User: The target is a GntR family transcriptional regulator.

Target sequence: MIEYRIDRRNGVATYLQIVQQTKQALRLGLLEPGDKLPTAREVVEATAVNANTVLKAYRELEREGLAEGRRGMGTFIRGTLGRGSADSALRAELTAWADRAHAEGLDRDDMTALFTSVTEERFATNSANNNGNNNGTDRPDRGDEER

Starting binder sequence: SPLIQEFIRALENGTLEYSLQSAFTDEYADLEDPSSDAERAAKEAARLYIALLDSGEDSNEVFNRKRREILELLKSA

This is the structural model for those sequences.
């Protein structure tokens, strides 16, 4: 059963935190189609959020095709967002990276910033490669100005 | 209707779950040609409840006031 963690000081609306954490679990394969979401009562007991906040979050998930209510049975996951990377070789590589980064003195914010930068660059480079450049080009941006 | 009464009871008791909320709104929000005062009230209540959930409102006080208004609408029909 997914366990939501609510931070009332981070500027993100509480219902969006529930939506975002559900989607993160879907991307990681920690939630799969057919899995049951906790009841609003269970979420309220665990997090002290208002029950209406949970209902709003679940409605947003259903609008996105990720969840559905089944009368008398509960609320269930109906879609997926990812390939289930939580137990993948990629997770093992990222864990080894995090261990090395921690040993080098990076804190959580440093690691997050570096990871975000790398992923943003990967998608920017991928867009440039869609222009039909030769294989193996290493400068898809404007860095080719002649000296 | 048993669905309407179940929804009313859940609102009164503060026990509404998403599976019941969605069943109620799926049945009544776009009901064609409601044939009774109860069905007309249920259609209006379903549309008001959806609007409440889709609003940017986070205040428990506003949610509870609107929920009481919806409940009164359903019970008066």
């Amino acid at each position: 059963m997914i366990e939501y963690r609510i931070d009332r000081r981070n500027g993100v609306a509480t219902y969006l935190q529930i939506v975002q954490q559900t989607k993160q679990a879907l991307r990681l394969g920690l939630l799969e189609p057919g899995d049951k979401l906790p009841t609003a009562r269970e979420v309220v007991e665990a997090t002290a959020v208002n029950a209406n906040t949970v209902l709003k979050a679940y409605r947003e998930l259903e609008r996105e095709g990720l969840a559905e209510g089944r009368r008398g049975m509960g609320t269930f996951i109906r879609g997926t967002l990812g390939r289930g990377s939580a137990d993948s070789a990629l997770r093992a590589e990222l864990t080894a990276w995090a261990d090395r980064a921690h040993a080098e003195g990076l804190d959580r914010d440093d690691m997050t910033a570096l990871f975000t930068s790398v992923t943003e660059e990967r998608f920017a480079t991928n867009s440039a490669n869609n222009n039909g450049n030769n294989n193996g080009t290493d400068r898809p941006d404007r860095g080719d100005e002649e000296r | 209707s048993p669905l309407i009464q179940e929804f009313i009871r859940a609102l009164e008791n503060g026990t509404l779950e998403y599976s019941l909320q969605s069943a109620f709104t799926d049945e009544y929000a776009d009901l064609e040609d409601p044939s009774s005062d109860a069905e007309r009230a249920a259609k209006e209540a379903a549309r008001l409840y959806i609007a409440l959930l889709d609003s940017g409102e986070d205040s428990n006080e506003v949610f509870n006031r609107k929920r009481r208004e919806i409940l009164e609408l359903l019970k008066s029909a």

All structures and binding effects here are inferred by computation, not observed in experiments.

Is the Tyr18→Ser/Tyr49→Leu/Glu57→Arg/Asn64→Leu variant predicted to bind more strongly than the starting design?

Model: No, far more weakly, and it cannot be placed reliably on the target. The binder's Tyr18 lies against the target's Tyr58, Arg59, Glu62 and Gly69 and hydrogen-bonds to Glu62. Serine is too small to fill that space, while the other replaced residues only graze the target. Losing the ring is a likely cause, though these substitutions are not tested separately.

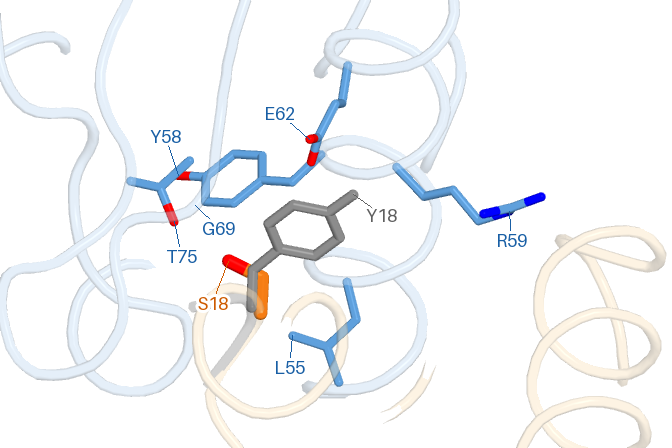
Tyr18→Ser laid onto the earlier pose near target Tyr58, Arg59 and Glu62, with the old side chain gray, the new one orange and target residues blue. Throughout, dashed lines are the polar contacts of just the one model drawn; the text counts only contacts that most of the models share.

User: Does Leu3→Gln/Glu6→Arg/Leu16→Val/Arg67→His improve predicted binding?

Model: No, it makes it much worse. Binder Gln3 hydrogen-bonds to target Arg71, where leucine packed, but reversing the charge at position 6 removes a salt bridge to that arginine. The shorter Val16 only brushes target Leu55, and His67 loses arginine's hydrogen bond to target Asn52. Any of these losses could contribute.

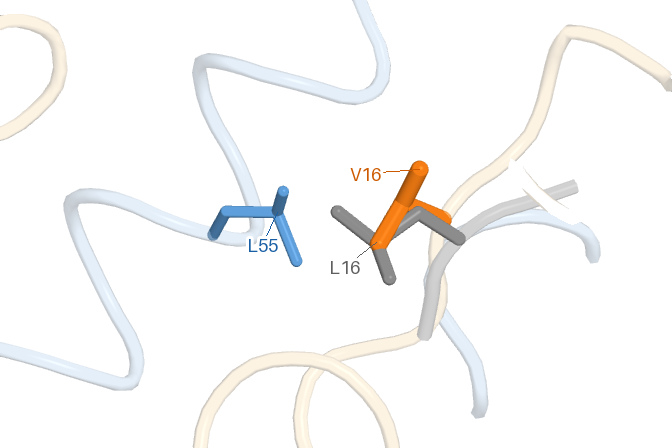
Leu16→Val beside target Leu55.

User: I'm tempted to drop Glu17→Asp/Ile50→Arg/Asn60→Asp/Arg67→Met from the panel. Would I miss a better binder?

Model: No, predicted binding falls sharply, with no dependable pose. The binder's Glu17 hydrogen-bonds to the backbone of target Ala40 and Arg41, which the shorter aspartate may not reach. Binder Arg50 would put a positive charge beside target Arg59, and the other substitutions alter hydrogen-bond partners of target Asn50 and Asn52. Their effects cannot be separated.

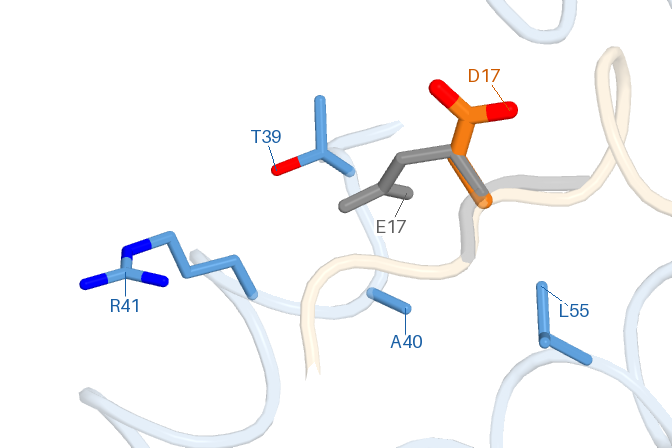
Glu17→Asp near target Thr39, Ala40 and Arg41.

User: Is the Ser22→Ala variant a stronger binder than the running best?

Model: No, it is predicted to be weaker, so the starting design stays. Ser22, in the binder's second helix, skims target Glu62 and Gly69, while alanine skims only Glu62. The hydroxyl may suit this polar edge, but such faint contacts explain little.

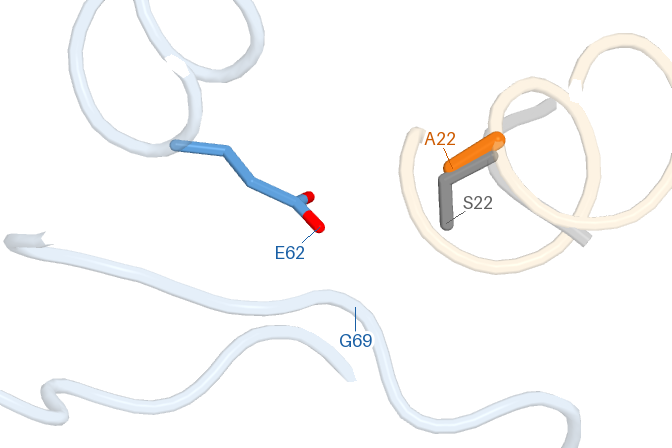
Ser22→Ala near target Glu62 and Gly69.

User: Does Asn60→Tyr improve binding to the target?

Model: No, modelled binding gets worse. In the binder's fourth helix, tyrosine still rests against target Asn50 but loses asparagine's hydrogen bond to it. Binder Asp54 also loses its salt bridge to target Arg63. A compact polar group seems to fit here better than a bulky ring.

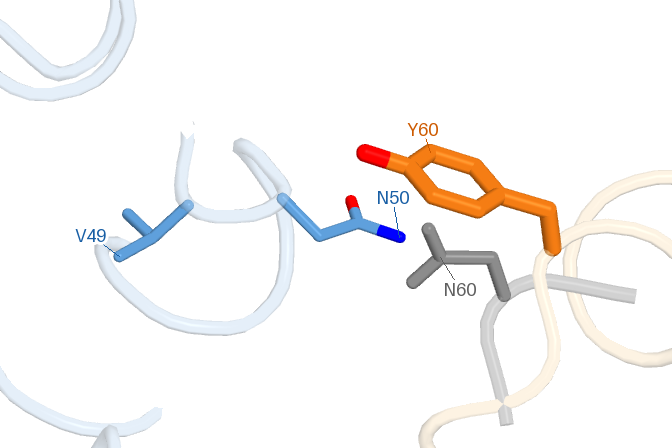
Asn60→Tyr beside target Val49 and Asn50.

User: Would dropping Ile50→Gln from the panel mean missing a better binder?

Model: No, it is expected to bind about the same, and is not carried forward. Both side chains, on the binder's third helix, lean on target Arg59, so that contact apparently does not require a hydrophobic residue. Binder Leu53 gains contact with target Leu55, while binder Ser19 loses target Arg70.

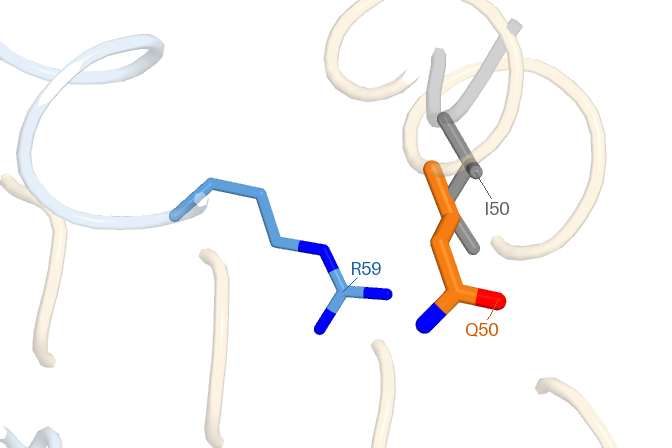
Ile50→Gln beside target Arg59.

User: Is the Ala23→Glu variant a stronger binder than the running best?

Model: No, the prediction is weaker. Alanine, in the binder's second helix, sits against target Arg71. Glutamate could in principle pair with that charge, but it only packs there, without a salt bridge. It may pay the cost of shedding water with little in return.

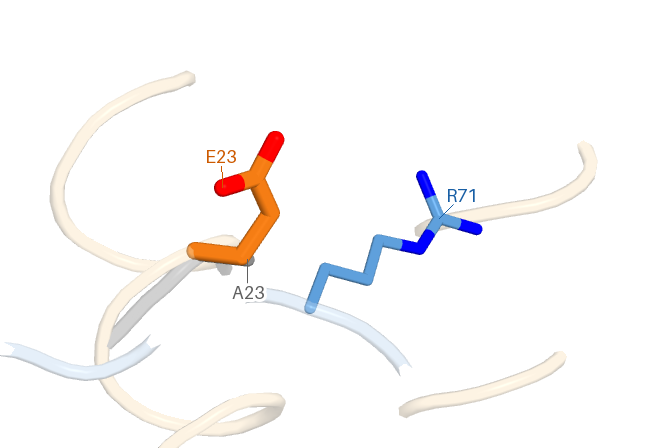
Ala23→Glu beside target Arg71.

User: Does Tyr49→Met improve binding to the target?

Model: Yes, predicted binding improves, and this becomes the running best. The binder's tyrosine grazes target Asn52 and Leu55, and methionine grazes only Leu55. Binder Leu53 now packs against Leu55, although binder Ser19 and Ile50 lose their packing on target Arg70 and Arg59. A flexible side chain may let the third helix settle better, but Ile50→Gln brought the same Leu55 contact without benefit, so the explanation is incomplete.

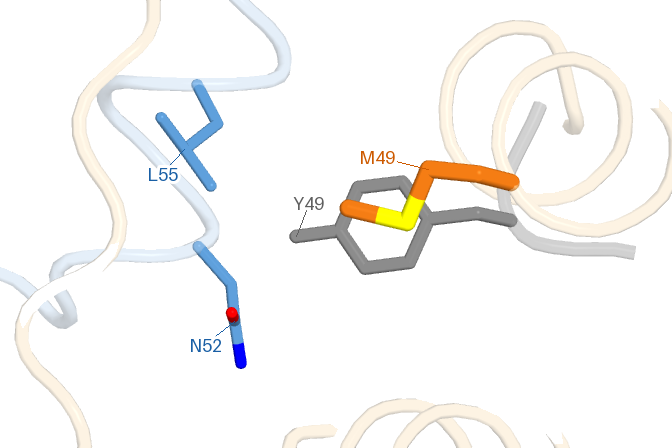
Tyr49→Met near target Asn52 and Leu55.

User: I'm tempted to drop Pro2→Leu/Glu6→Ser/Ser19→Gln/Leu53→Phe. Would I miss a better binder?

Model: No, computed binding drops far below the Met49 design, and no credible pose emerges. Binder Ser6 cannot keep the salt bridge to target Arg71, which Pro2 only skims. Larger side chains also replace binder Ser19, against target Gly69 and Gly74, and binder Leu53, against target Leu55, Lys56 and Arg59. Crowding is plausible at either site, but neither is isolated.

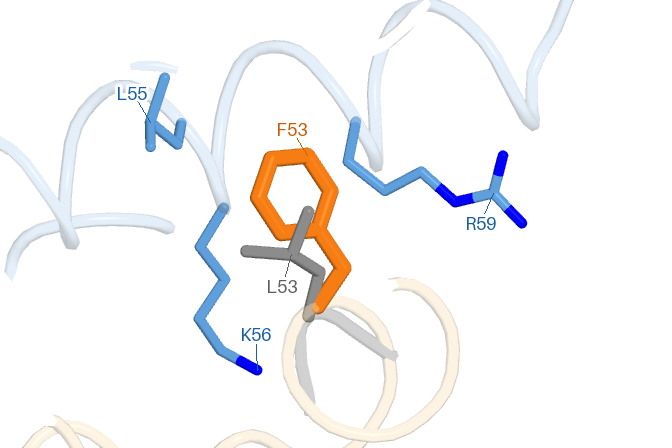
Leu53→Phe laid onto the earlier pose near target Leu55, Lys56 and Arg59.

User: Is the Phe63→His variant a stronger binder than the running best?

Model: No, they are predicted to be equivalent, so phenylalanine stays. Either ring, on the binder's fourth helix, rests on target Asn52. Binder Asp58 picks up contacts with target Tyr15 and Lys56, while binder Leu53 loses target Leu55. A more polar ring appears to be tolerated.

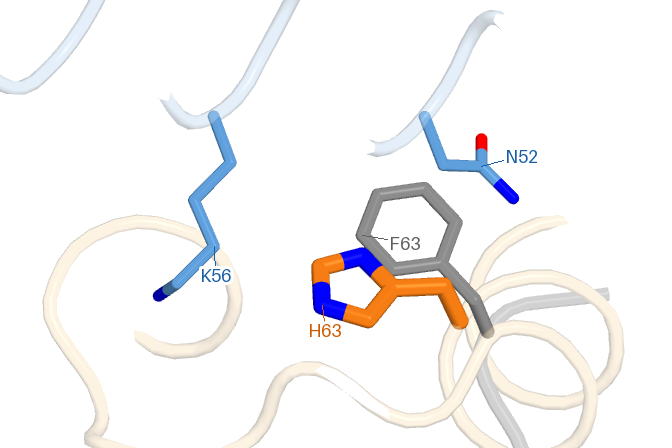
Phe63→His near target Asn52 and Lys56.

User: Does Phe63→Asn improve binding to the target?

Model: No, it makes predicted binding worse. Asparagine still touches target Asn52, and binder Ser19 and Ile50 regain their packing, but binder Ser55 loses its backbone hydrogen bond to target Lys56. Given the histidine result, a ring's broad face may support this region better than a small amide.

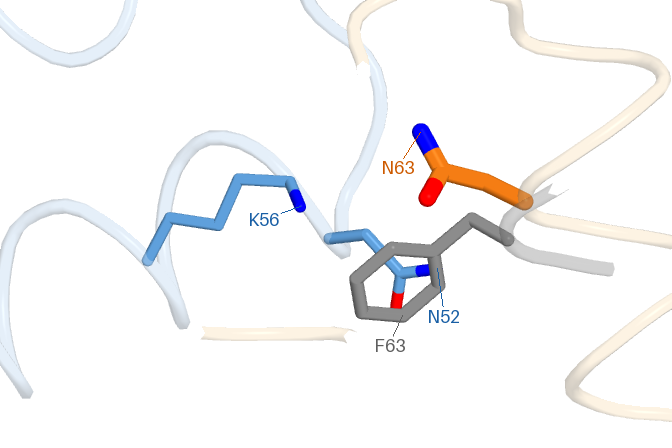
Phe63→Asn near target Asn52 and Lys56.

User: If I drop Leu16→Glu/Tyr18→Arg/Ile50→Val/Glu57→Asp, do I miss a better binder?

Model: No, modelled binding declines steeply, and the pose is uncertain. Binder Glu16 would bring a charge to the hydrophobic target Leu55. Binder Arg18 gives up the ring that spans target Leu55, Tyr58, Arg59, Glu62 and Gly69. Ile50 and Glu57 have only marginal contacts in the running best, so the first two substitutions are the likelier causes.

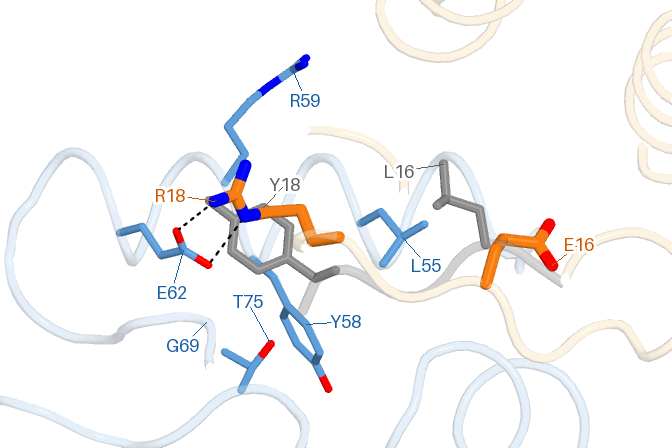
Tyr18→Arg and Leu16→Glu near target Leu55, Tyr58, Arg59 and Glu62.

User: Is the Glu17→Tyr/Ser19→Asp/Glu57→Trp/Arg67→Gln variant a stronger binder than the running best?

Model: No, it is predicted to be much weaker, with no trustworthy placement. Binder Tyr17 lacks the carboxylate that bonds to the target backbone, and Asp19 would press a charge against target Gly69 and Gly74. Trp57 adds bulk near target Lys56, and Gln67 shortens a partner of target Asn52. No single cause is established.

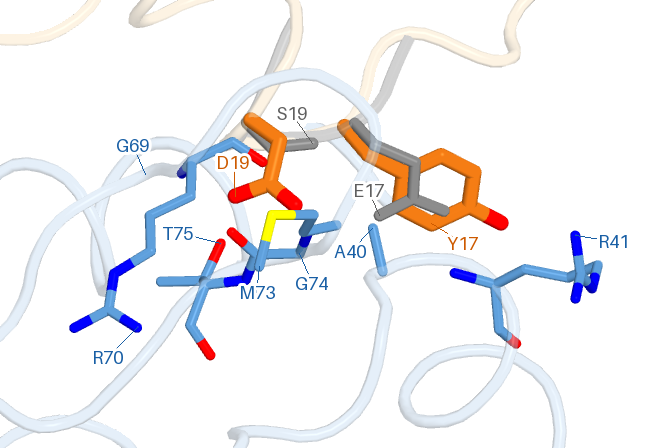
Glu17→Tyr and Ser19→Asp laid onto the earlier pose near target Ala40, Arg41, Gly69 and Gly74.

User: Does Glu17→Thr improve binding to the target?

Model: No, predicted binding is far worse, and this substitution alone leaves no reliable pose. From a binder loop, Glu17 packs against target Thr39 and Ala40 and hydrogen-bonds to the backbone of Ala40 and Arg41. Exposed backbone NH groups at the start of a helix suit a carboxylate, and threonine has neither the charge nor the reach. This could also account for the earlier aspartate and tyrosine results.

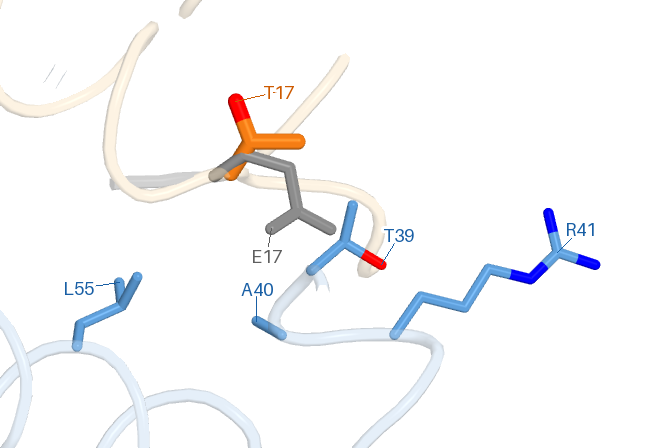
Glu17→Thr near target Thr39, Ala40 and Arg41.

User: I'm tempted to leave out Ser55→Ile. Would I miss a better binder?

Model: No, expected binding declines greatly. Position 55, at the end of the binder's third helix, keeps its backbone hydrogen bond to target Lys56. However, binder Leu53 loses its own bond to Lys56, and binder Arg67 loses its bond to target Asn52. A bulky, branched side chain may distort the helix end.

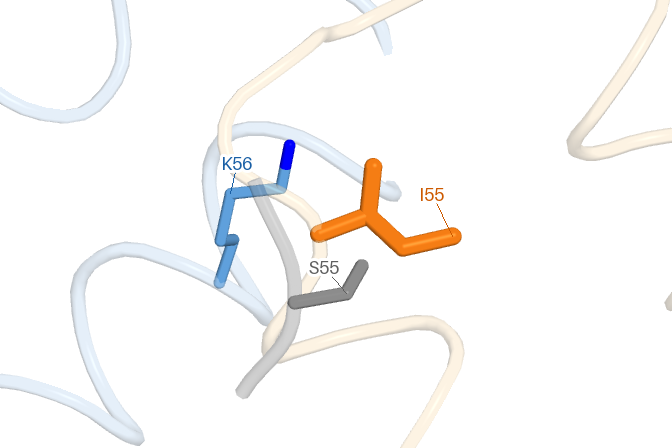
Ser55→Ile beside target Lys56.

User: Is the Leu53→Val variant a stronger binder than the running best?

Model: Yes, it is predicted to be stronger, and it is carried forward with Met49. Valine still packs against target Leu55, Lys56 and Arg59. The backbone hydrogen bonds to Lys56 from binder positions 53 and 55 give way to one from Asp54, and binder Leu52 gains one to target Asn52. Binder Ser19 regains target Arg70, while binder Leu16 and Asn60 lose some packing. The smaller side chain may let the helix sit more snugly.

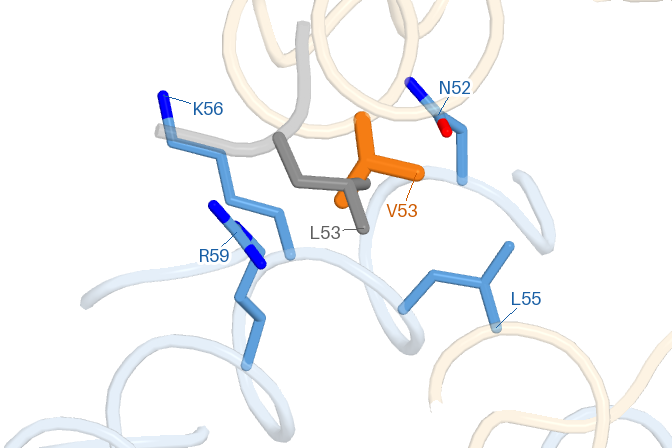
Leu53→Val near target Asn52, Leu55, Lys56 and Arg59.

User: Does Asn13→Glu/Glu44→Ile/Phe63→Tyr/Leu71→Ala improve binding to the target?

Model: Yes, computed binding improves, and all four join the running best. Only binder position 63 makes steady contact, with tyrosine resting on target Asn50 and Asn52 just as phenylalanine does. The other substitutions might act through the binder's own fold. The contacts do not explain the gain, and no one substitution can be credited.

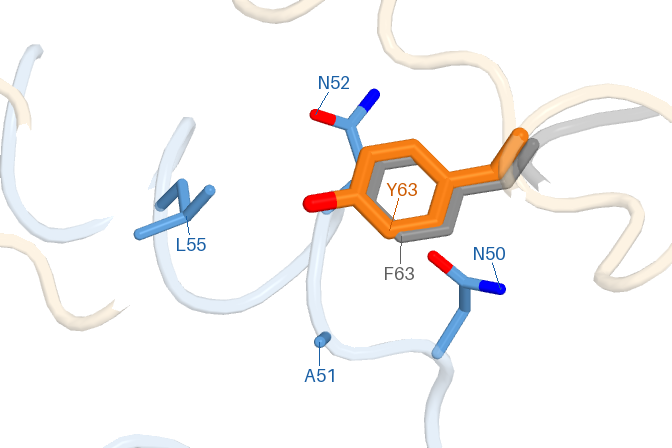
Phe63→Tyr near target Asn50 and Asn52.

User: Would dropping Leu3→Arg/Glu6→Asp/Glu17→Pro/Val53→Ile mean missing a better binder?

Model: No, predicted binding is much poorer. Binder Arg3 puts a like charge near target Arg71, and Asp6 loses the salt bridge to it. Pro17 forfeits the bonds to the target backbone, though binder Thr15 now touches target Ala40 and Arg41. Binder Ile53 loses target Arg59. The threonine result makes position 17 a strong suspect, but the others may contribute.

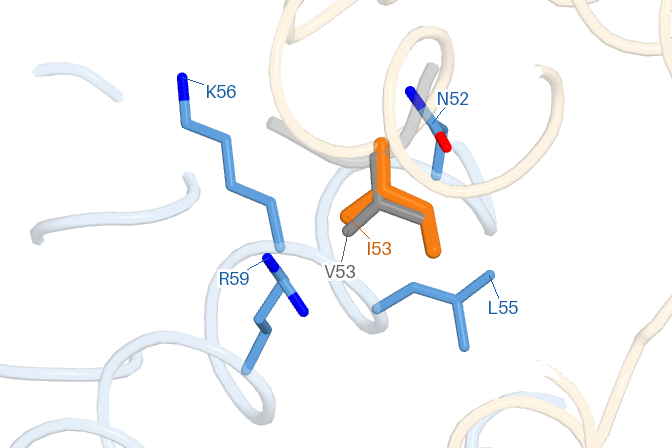
Val53→Ile near target Leu55, Lys56 and Arg59.

User: Which design is best overall?

Model: The one carrying Asn13→Glu/Glu44→Ile/Tyr49→Met/Leu53→Val/Phe63→Tyr/Leu71→Ala. It is predicted to bind far better than the start, with a confidently modelled interface.

Final sequence: SPLIQEFIRALEEGTLEYSLQSAFTDEYADLEDPSSDAERAAKIAARLMIALVDSGEDSNEVYNRKRREIAELLKSA

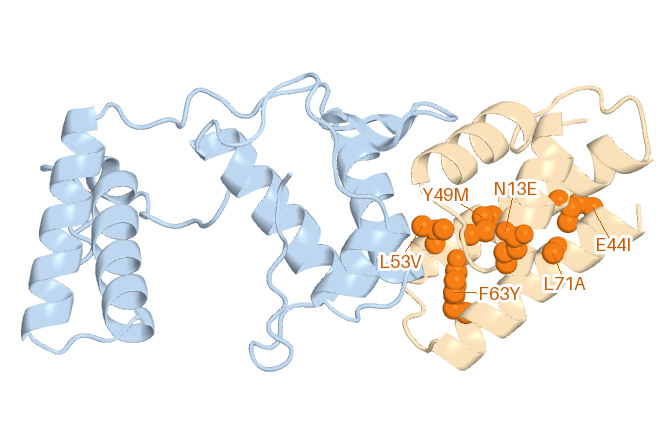
The final complex, with the target pale blue, the binder pale orange and side chains that differ from the start as orange spheres.

User: What does this target want from a binder?

Model: The predictions most clearly favor glutamate at binder position 17, bonded to the backbone of target Ala40 and Arg41. Beside it, they support Tyr18 spanning target Leu55 to Glu62, and a small Ser19 against target Gly69 and Gly74. Target Arg71 is met by binder Leu3, Glu6 and Ala23. The evidence for positions 3, 6, 18 and 19 comes only from contacts and combined substitutions.

In the binder's third helix, the predictions favor Met49, a compact Val53 and a small Ser55, with Asp54 engaging target Lys56 and Arg59. Position 50 also accepts glutamine. Against target Asn50 and Asn52, they favor a hydrogen-bonding Asn60 and a ring at binder position 63.

They argue against replacing binder Glu17, removing the Ser22 hydroxyl, adding bulk at 55 or 60, putting glutamate at 23 and, more tentatively, bringing positive charge near the target's arginines.